# Side-chain swaps in a minibinder against FtsE

The site studied here on the cell division protein FtsE from Bacillota posed a problem of mixed chemistry. Leucine, isoleucine and valine side chains lay among arginines and lysines, next to a loop with exposed backbone groups. A binder had to cover the nonpolar surface while accommodating the charges and hydrogen-bonding groups around it.

Target sequence: MALIKFENIKKEYAVGDIKITAVDGCTFSIEKGELVVILGPSGAGKTTVLNLLGGMDSPSGGKIIVDGKEIHKYNKKKLVSYRRRDIGFVFQFYNLVGNLTALENVELACQICPDSLDPKNVLEQVGLSERMASFPTQLSGGEQQRVAIARAIAKNPKLLLCDEPTGALDSVTGQRIIELLTKNL

Starting minibinder, 88 residues: ELTDEEAAKIYLRVVLKKLKEWLEASGKNGISAEEVIKQYESMKKSFMLYFGSVEEFEEEFKEFLEELKEFLKENYPKIYEVFVEYLQ

Structure prediction before any mutation:
């Protein structure tokens, strides 16, 4: 039974009186425990699909079913709960809280989510054992990405979504992150 | 379990506590108003990641801002003046 179903998903944006179709008839399913990579050229609607799946936006048509729940029918309040409880999202810009250390950024996410993982253990698995007390301004872009990944994983989400996940990860650290994702999802 | 409103309150309480600690650790002359504004904006962006908008949690955010403004007014009055102007 599929964890995720997109059924004929359409997303349109209005720019004045003109409609722009960002996603037109997207259909697929993902099973629990699968690692899925979405490929395509820039502007092919990948980010729009991620935002729809992550509850950052709602479809113009079609159905999105996650763990048997029809999230395409969710209002704004239910989407907040969906994102907070079920989704770990790693944005391109990471959105770390600047006056919190790496550890505190992960801890905050865990405090507002049920059944979270241990923040220190997750940070160790993404290779940041020696950087937990560092603020975001003291971290490289790749290290900031790893904090954001740790934050997302530590929430213990049903679904982890990464926009541009190939950033500054080296091969060893990237392999550890892939293993952590496959074990927790 | 926590409601979304309770989670928003926890988020804002933790961030406020840490911002106060950060200011106190930096000393009276160690932090500019611009830096406080940058930290406020980074918190707001992260808040919107989980909660979607400030408008859906207007009361929780208002309480946070009033408490932050009161702390700045009492302890960092020059920063307070710039911060209040920025919010307008």

All structures and outcomes were computed, and none was confirmed by experiment. The starting binder met the target with two helices and adjoining loops. In each trial, a script made a pair of swaps in the incumbent, the best design up to that point.

## The N-terminus and the Arg84–Ile112 patch

In trial 1, the binder with E1Q/F51H was predicted to underperform the incumbent by a wide margin. Binder Glu1 had only grazed the target, whereas Phe51, in helix 2, had rested against target Arg84 and Ile112. The more polar histidine may have suited that patch poorly, but the variant could not be placed reliably enough to examine its contacts.

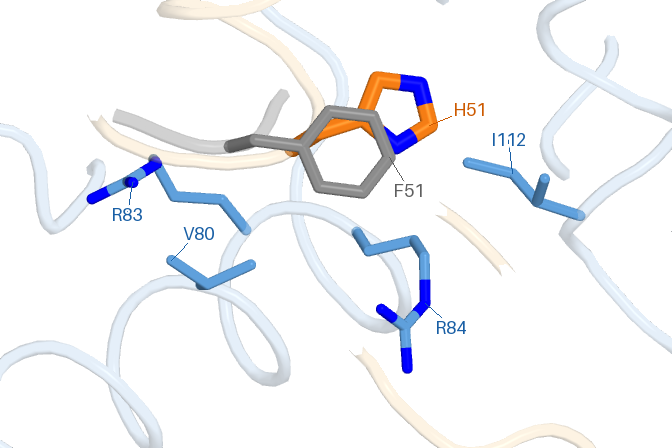
F51H is shown near target Val80, Arg84 and Ile112, with the old side chain in gray, the new one in orange and target residues in blue. Only one of the repeated predictions is pictured each time, with dashes for its possible hydrogen bonds; the description keeps to bonds found in a majority of the models.

The A7R/E56K variant of trial 2 was predicted to associate far less readily than the incumbent, and its position on the target was uncertain. Binder Ala7, in helix 1, had fitted against target Arg84 and Ile112, where an arginine would probably bring both crowding and charge repulsion. The swap at loop position 56 also put a positive charge near target Lys76.

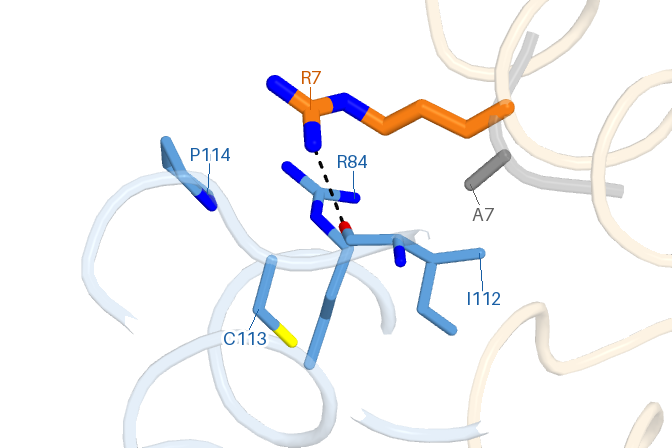
A7R is shown with target Arg84, Ile112, Cys113 and Pro114.

In trial 3, L2Q/D4E decreased the binder's predicted affinity. Glu4 preserved the salt bridge from binder Asp4 to target Arg84 and added a hydrogen bond to target Ser81. Gln2 hydrogen-bonded to Arg84 but gave up the leucine's packing on target Ile112 and its backbone bond to target Arg85, while binder Phe51 lost contact with Arg84. The new polar contacts apparently did not repay these losses.

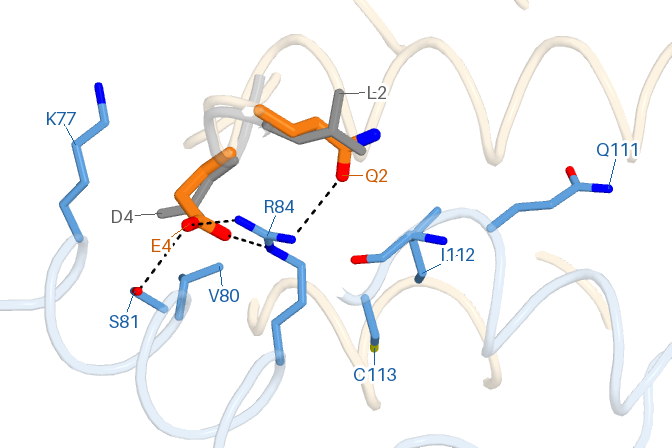
D4E and L2Q are shown with target Val80, Ser81, Arg84 and Ile112.

## Helix 2 beside Arg151 and Lys155

The binder with K45Y/S46Y, in trial 4, was expected to bind less well than the incumbent. Both original side chains had made only glancing contact, and the tyrosines packed against target Asn95 and Arg151, respectively. However, binder Ile10 and Tyr50 came off target Ile112, and binder Ser42 lost its hydrogen bond to the backbone of target Gly98. The added bulk may have shifted the binder away from more useful contacts.

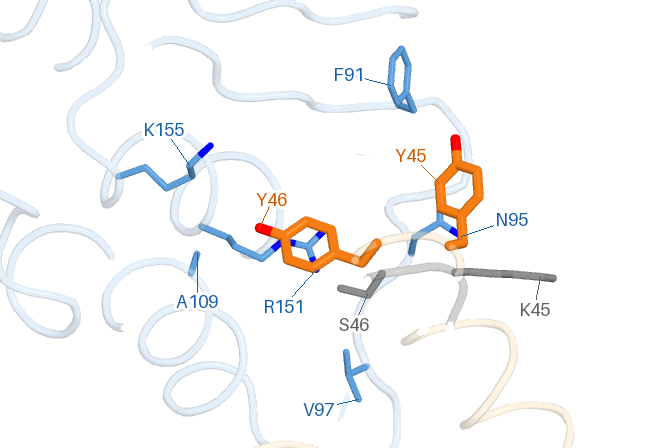
K45Y and S46Y are shown with target Phe91, Asn95, Val97 and Arg151.

In trial 5, the E1V/Y50W variant was predicted to associate less readily than the incumbent. Binder Tyr50 had lain against target Ile112 and Lys155, and tryptophan extended that footprint to target Ala109 and Arg151. Val1 remained peripheral, like the glutamate before it, but removed a negative charge near target Arg85. The contacts, which grew overall, did not explain the decline.

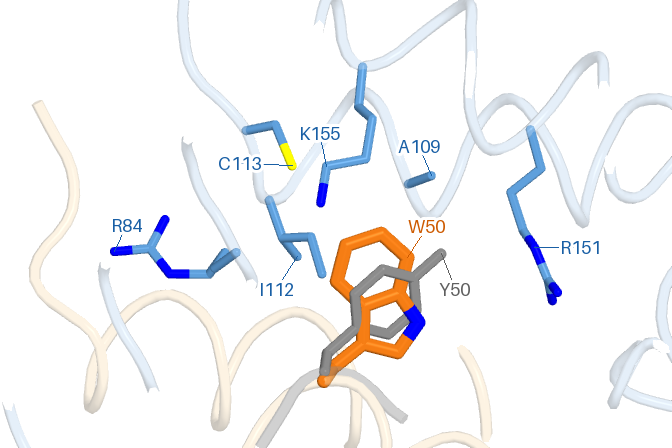
Y50W is shown with target Ala109, Ile112, Arg151 and Lys155.

The D4Q/Y50E pair in trial 6 lowered the modelled affinity. Binder Glu50 still touched target Ile112 and formed a salt bridge with target Lys155, but the neutral Gln4 could not keep the bridge to target Arg84. Binder Ile10 and Tyr11 also lost their packing on Ile112, suggesting that helix 1 had loosened.

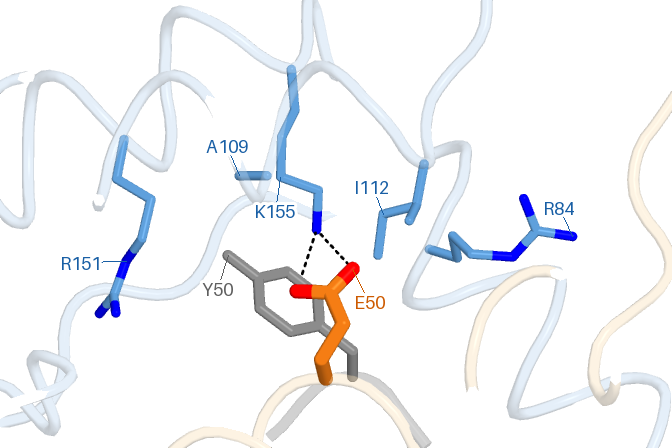
Y50E is shown with target Arg84, Ile112, Arg151 and Lys155.

## Leu108 and the Gly98–Asn99 loop

In trial 7, the binder with Y11E/V14A was predicted to fall far short of the incumbent. Binder Tyr11 and Val14, on successive turns of helix 1, had both covered target Leu108, and the tyrosine had also reached target Ile112. No dependable binding arrangement emerged for the variant. Putting a charge beside these nonpolar residues while shrinking the neighboring side chain probably removed much of the hydrophobic fit.

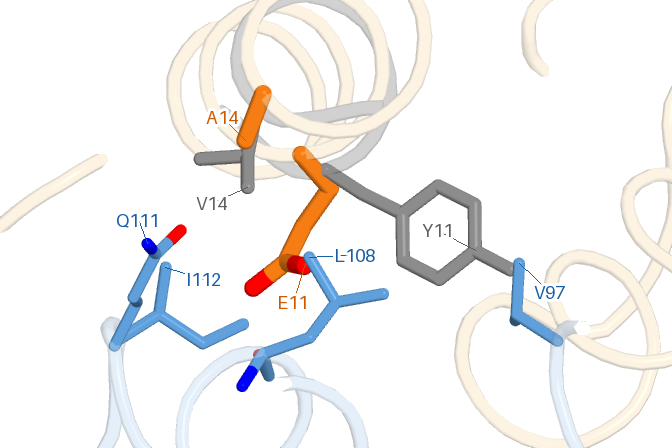
Y11E and V14A are shown with target Val97, Leu108, Gln111 and Ile112.

The E21K/Q39V variant of trial 8 was predicted to associate more readily than the incumbent, and both swaps were carried forward. Binder position 21 made no lasting target contact with either side chain. In helix 2, Val39 kept the glutamine's packing against target Gly98 and Asn99 but lost its hydrogen bond to the Asn99 backbone. A compact nonpolar group may have been cheaper to bury there than a flexible amide, although an indirect contribution from Lys21 could not be excluded.

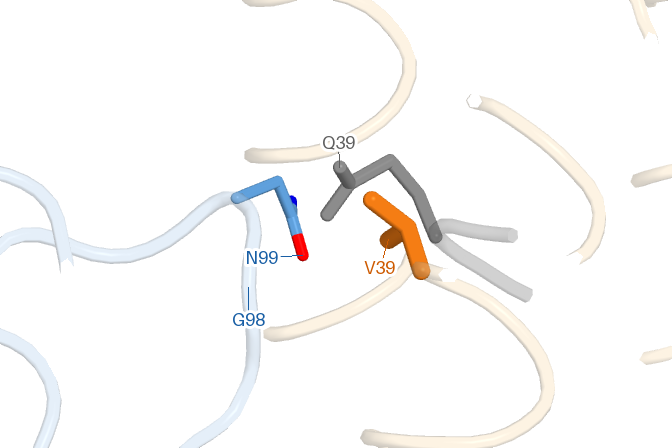
Q39V is shown with target Gly98 and Asn99.

## The central faces of helices 1 and 2

In trial 9, K18R/Y50I reduced predicted affinity relative to the new incumbent. Binder Arg18 reproduced the lysine's packing on target Leu100 and Glu104 and its salt bridge to Glu104. Binder Ile50 kept target Ile112 but left the tyrosine's other partners, Ala109 and Lys155, and instead contacted target Arg83 and Arg84. This rearrangement was the likelier cause, though the swaps were not tested separately.

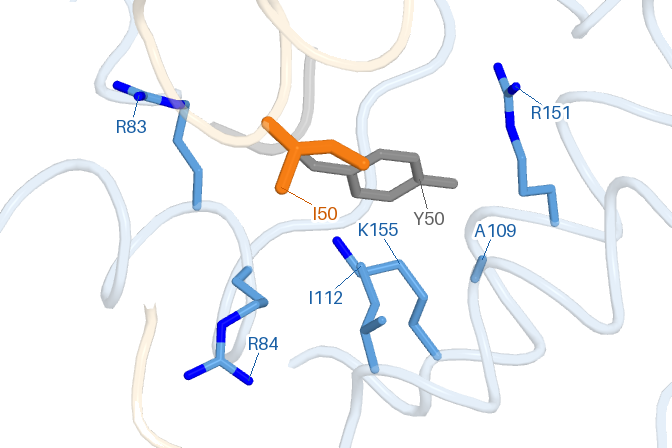
Y50I is shown with target Arg83, Arg84, Ala109, Ile112 and Lys155.

The binder with W22Y/S42V, in trial 10, roughly matched the incumbent's predicted binding and was not retained. Binder Tyr22 kept the tryptophan's contact with target Asn99 and reached target Phe135. Binder Val42 exchanged the serine's hydrogen bond to the target Gly98 backbone for packing on target Asn95. These gains may have offset the lost bond and the contacts shed near the binder's N-terminus.

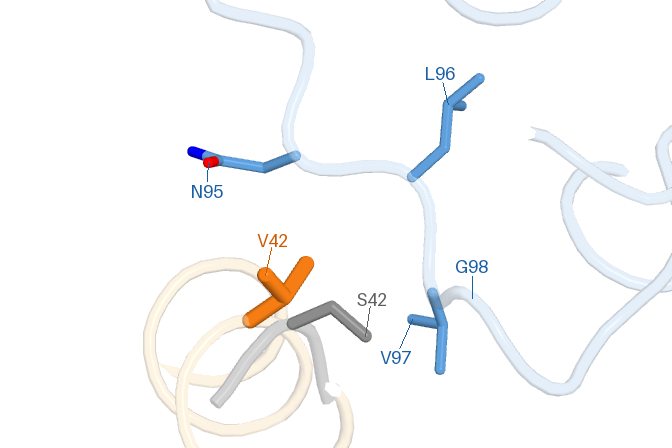
S42V is shown with target Asn95, Leu96, Val97 and Gly98.

In trial 11, the Y50G/F57M variant was predicted to associate much less readily than the incumbent. Glycine left no side chain at binder position 50 to meet target Ala109, Ile112 or Lys155, and may also have destabilized helix 2. In the following loop, Met57 merely brushed target Val80, against which the phenylalanine had packed. Losing both sets of contacts plausibly accounted for the large drop.

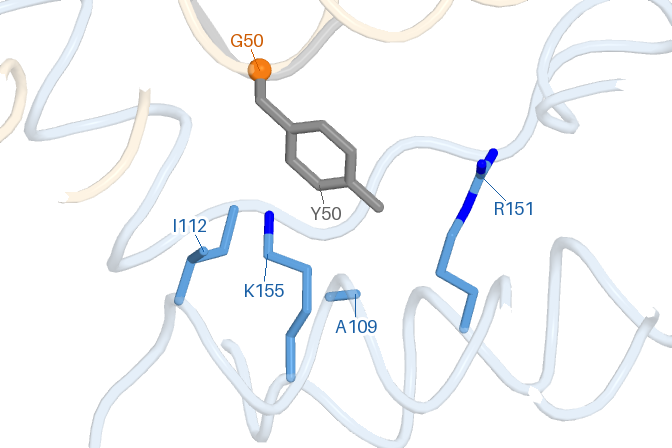
Y50G is shown with target Ala109, Ile112, Arg151 and Lys155.

The Y11F/M48A pair in trial 12 increased predicted affinity, and this variant became the incumbent. Binder Phe11 stayed against target Leu108, although it no longer packed on target Ile112. Binder Met48 had made no stable contact, and Ala48 only skimmed target Met56. The contacts offered no clear explanation, but removing the tyrosine hydroxyl may have made the ring easier to bury on a nonpolar surface.

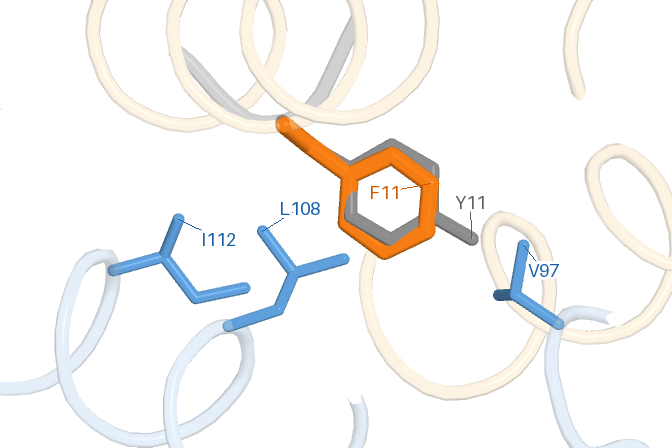
Y11F is shown with target Val97, Leu108 and Ile112.

## Around Arg84, Phe91 and Lys155

In trial 13, the binder with L2P/S42T was predicted to underperform the incumbent. Binder Pro2 retained the backbone hydrogen bond to target Arg84 but, like Gln2 earlier, lost the packing on target Ile112. Binder Thr42 failed to reproduce the serine's bond to target Gly98. Because a variant lacking that bond had held level in trial 10, the loss of Leu2 seemed the stronger explanation.

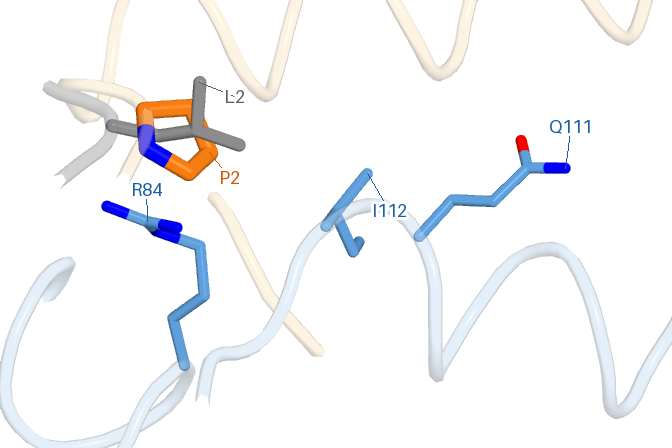
L2P is shown with target Arg84, Gln111 and Ile112.

The L49Q/E56D variant of trial 14 was expected to associate about as readily as the incumbent and was set aside. Binder Gln49 preserved the leucine's contact with target Phe91 and gained a backbone hydrogen bond to target Arg83. Binder Asp56 added a salt bridge to the existing contact with target Lys76, while binder Phe57 came away from target Val80. The polar gains and the lost packing may have cancelled.

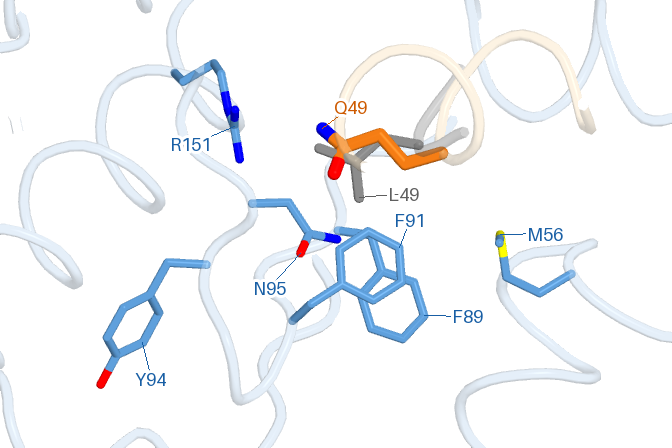
L49Q is shown with target Met56, Phe89, Phe91 and Asn95.

In trial 15, M43I/F51E sharply decreased predicted affinity. Binder position 43 stayed marginal as isoleucine, whereas Glu51 made only faint contact with target Val80, Arg84 and Ile112, all of which Phe51 had covered. The glutamate formed no salt bridge with Arg84, and new contacts elsewhere did not compensate. Together with trial 1, this suggested that the patch favored a large nonpolar side chain.

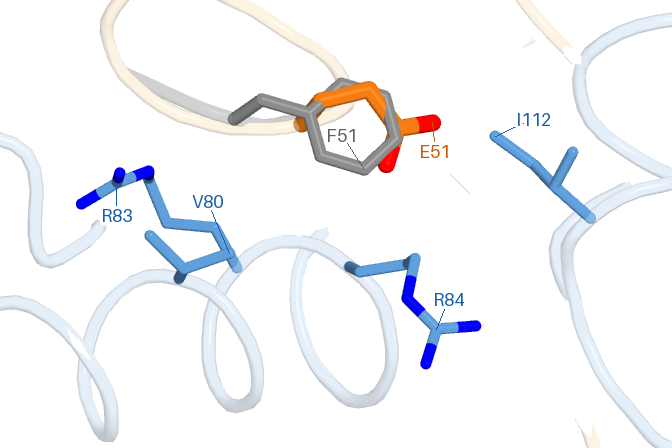
F51E is shown with target Val80, Arg83, Arg84 and Ile112.

The binder with D4N/L49V, in trial 16, was predicted to bind far more weakly than the incumbent. Binder Asn4 replaced the salt bridge to target Arg84 with a hydrogen bond, and binder Leu2 and Ile10 lost their packing on target Ile112. Binder Val49 kept target Phe91 and added contacts with Met56, Phe89 and Arg83. As in trial 6, losing the charge at position 4 coincided with a retreat from Ile112, although the valine could also have contributed.

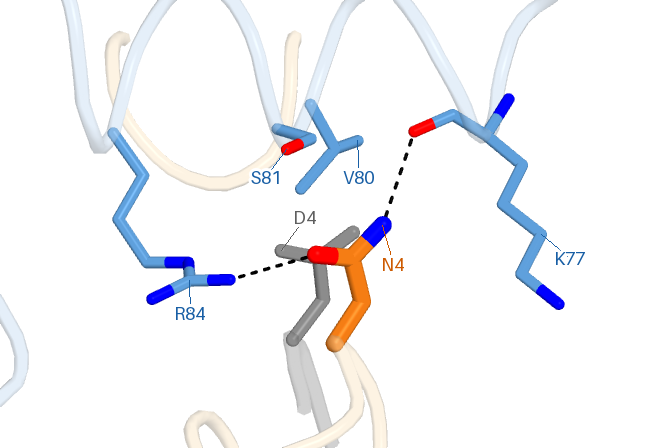
D4N is shown with target Lys77, Val80, Ser81 and Arg84.

In trial 17, the A48M/Y50D variant was predicted to associate about as readily as the incumbent and did not replace it. The restored binder Met48 hardly touched target Met56, much like the alanine. Binder Asp50 maintained contact with target Ile112 and formed a salt bridge to target Lys155, so an aromatic ring was apparently not essential here. Glu50 had made the same contacts in trial 6, which pointed to D4Q as a possible source of that earlier decline.

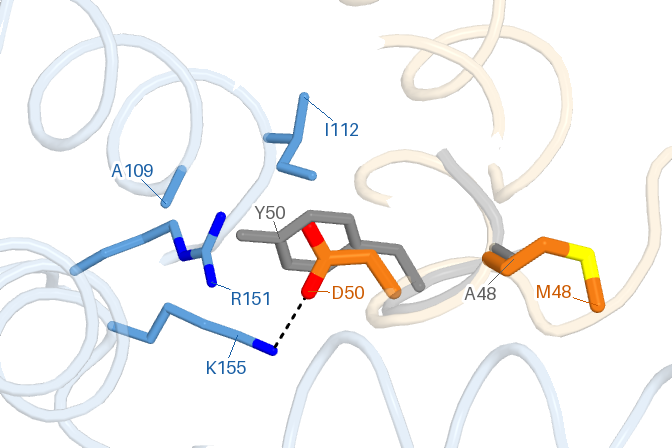
Y50D and A48M are shown with target Ala109, Ile112, Arg151 and Lys155.

## The final interface

The best design overall came from trial 12 and carried Y11F/E21K/Q39V/M48A. It was predicted to bind better than the starting design, and its interface was modelled with confidence.

Final minibinder: ELTDEEAAKIFLRVVLKKLKKWLEASGKNGISAEEVIKVYESMKKSFALYFGSVEEFEEEFKEFLEELKEFLKENYPKIYEVFVEYLQ

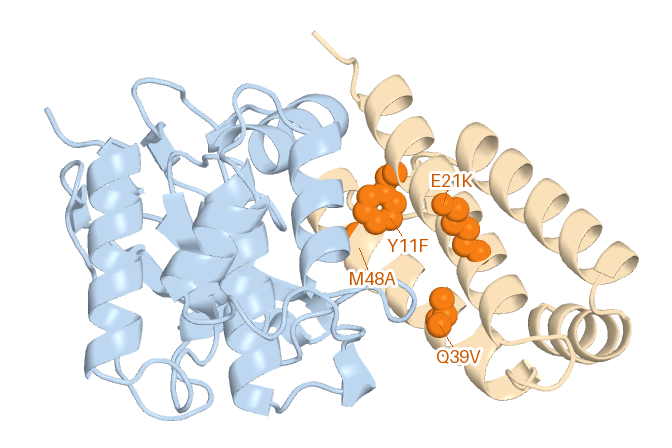
The whole final complex is shown with the target in pale blue, the binder in pale orange and the side chains that differ from the start as orange spheres.

Because every trial paired its swaps, the preferences at individual positions remained inferences. The predictions favored nonpolar coverage of target Val80, Leu108 and Ile112. Binder Leu2, a small Ala7, Ile10 and Phe51 surrounded Ile112, Phe11 and Val14 covered Leu108, and Phe57 joined Phe51 on Val80. At the target's Gly98–Asn99 loop, the favored arrangement was a compact Val39 and an aromatic residue at binder position 22.

Around this core, the predictions favored complementary charge, with Asp4 facing target Arg84 and Lys18 facing target Glu104. Binder position 50 fared best with tyrosine or aspartate, each reaching both target Ile112 and Lys155. Position 49 tolerated leucine or glutamine against target Phe91.

The predictions disfavored variants with polar or charged side chains at binder positions 7, 11 or 51, a neutral amide at position 4, a replacement for Leu2, or glycine at position 50. Extra aromatic bulk at positions 45, 46 and 50 brought new contacts without a predicted gain, so the computed results favored preserving the fit around target Ile112 over enlarging the interface.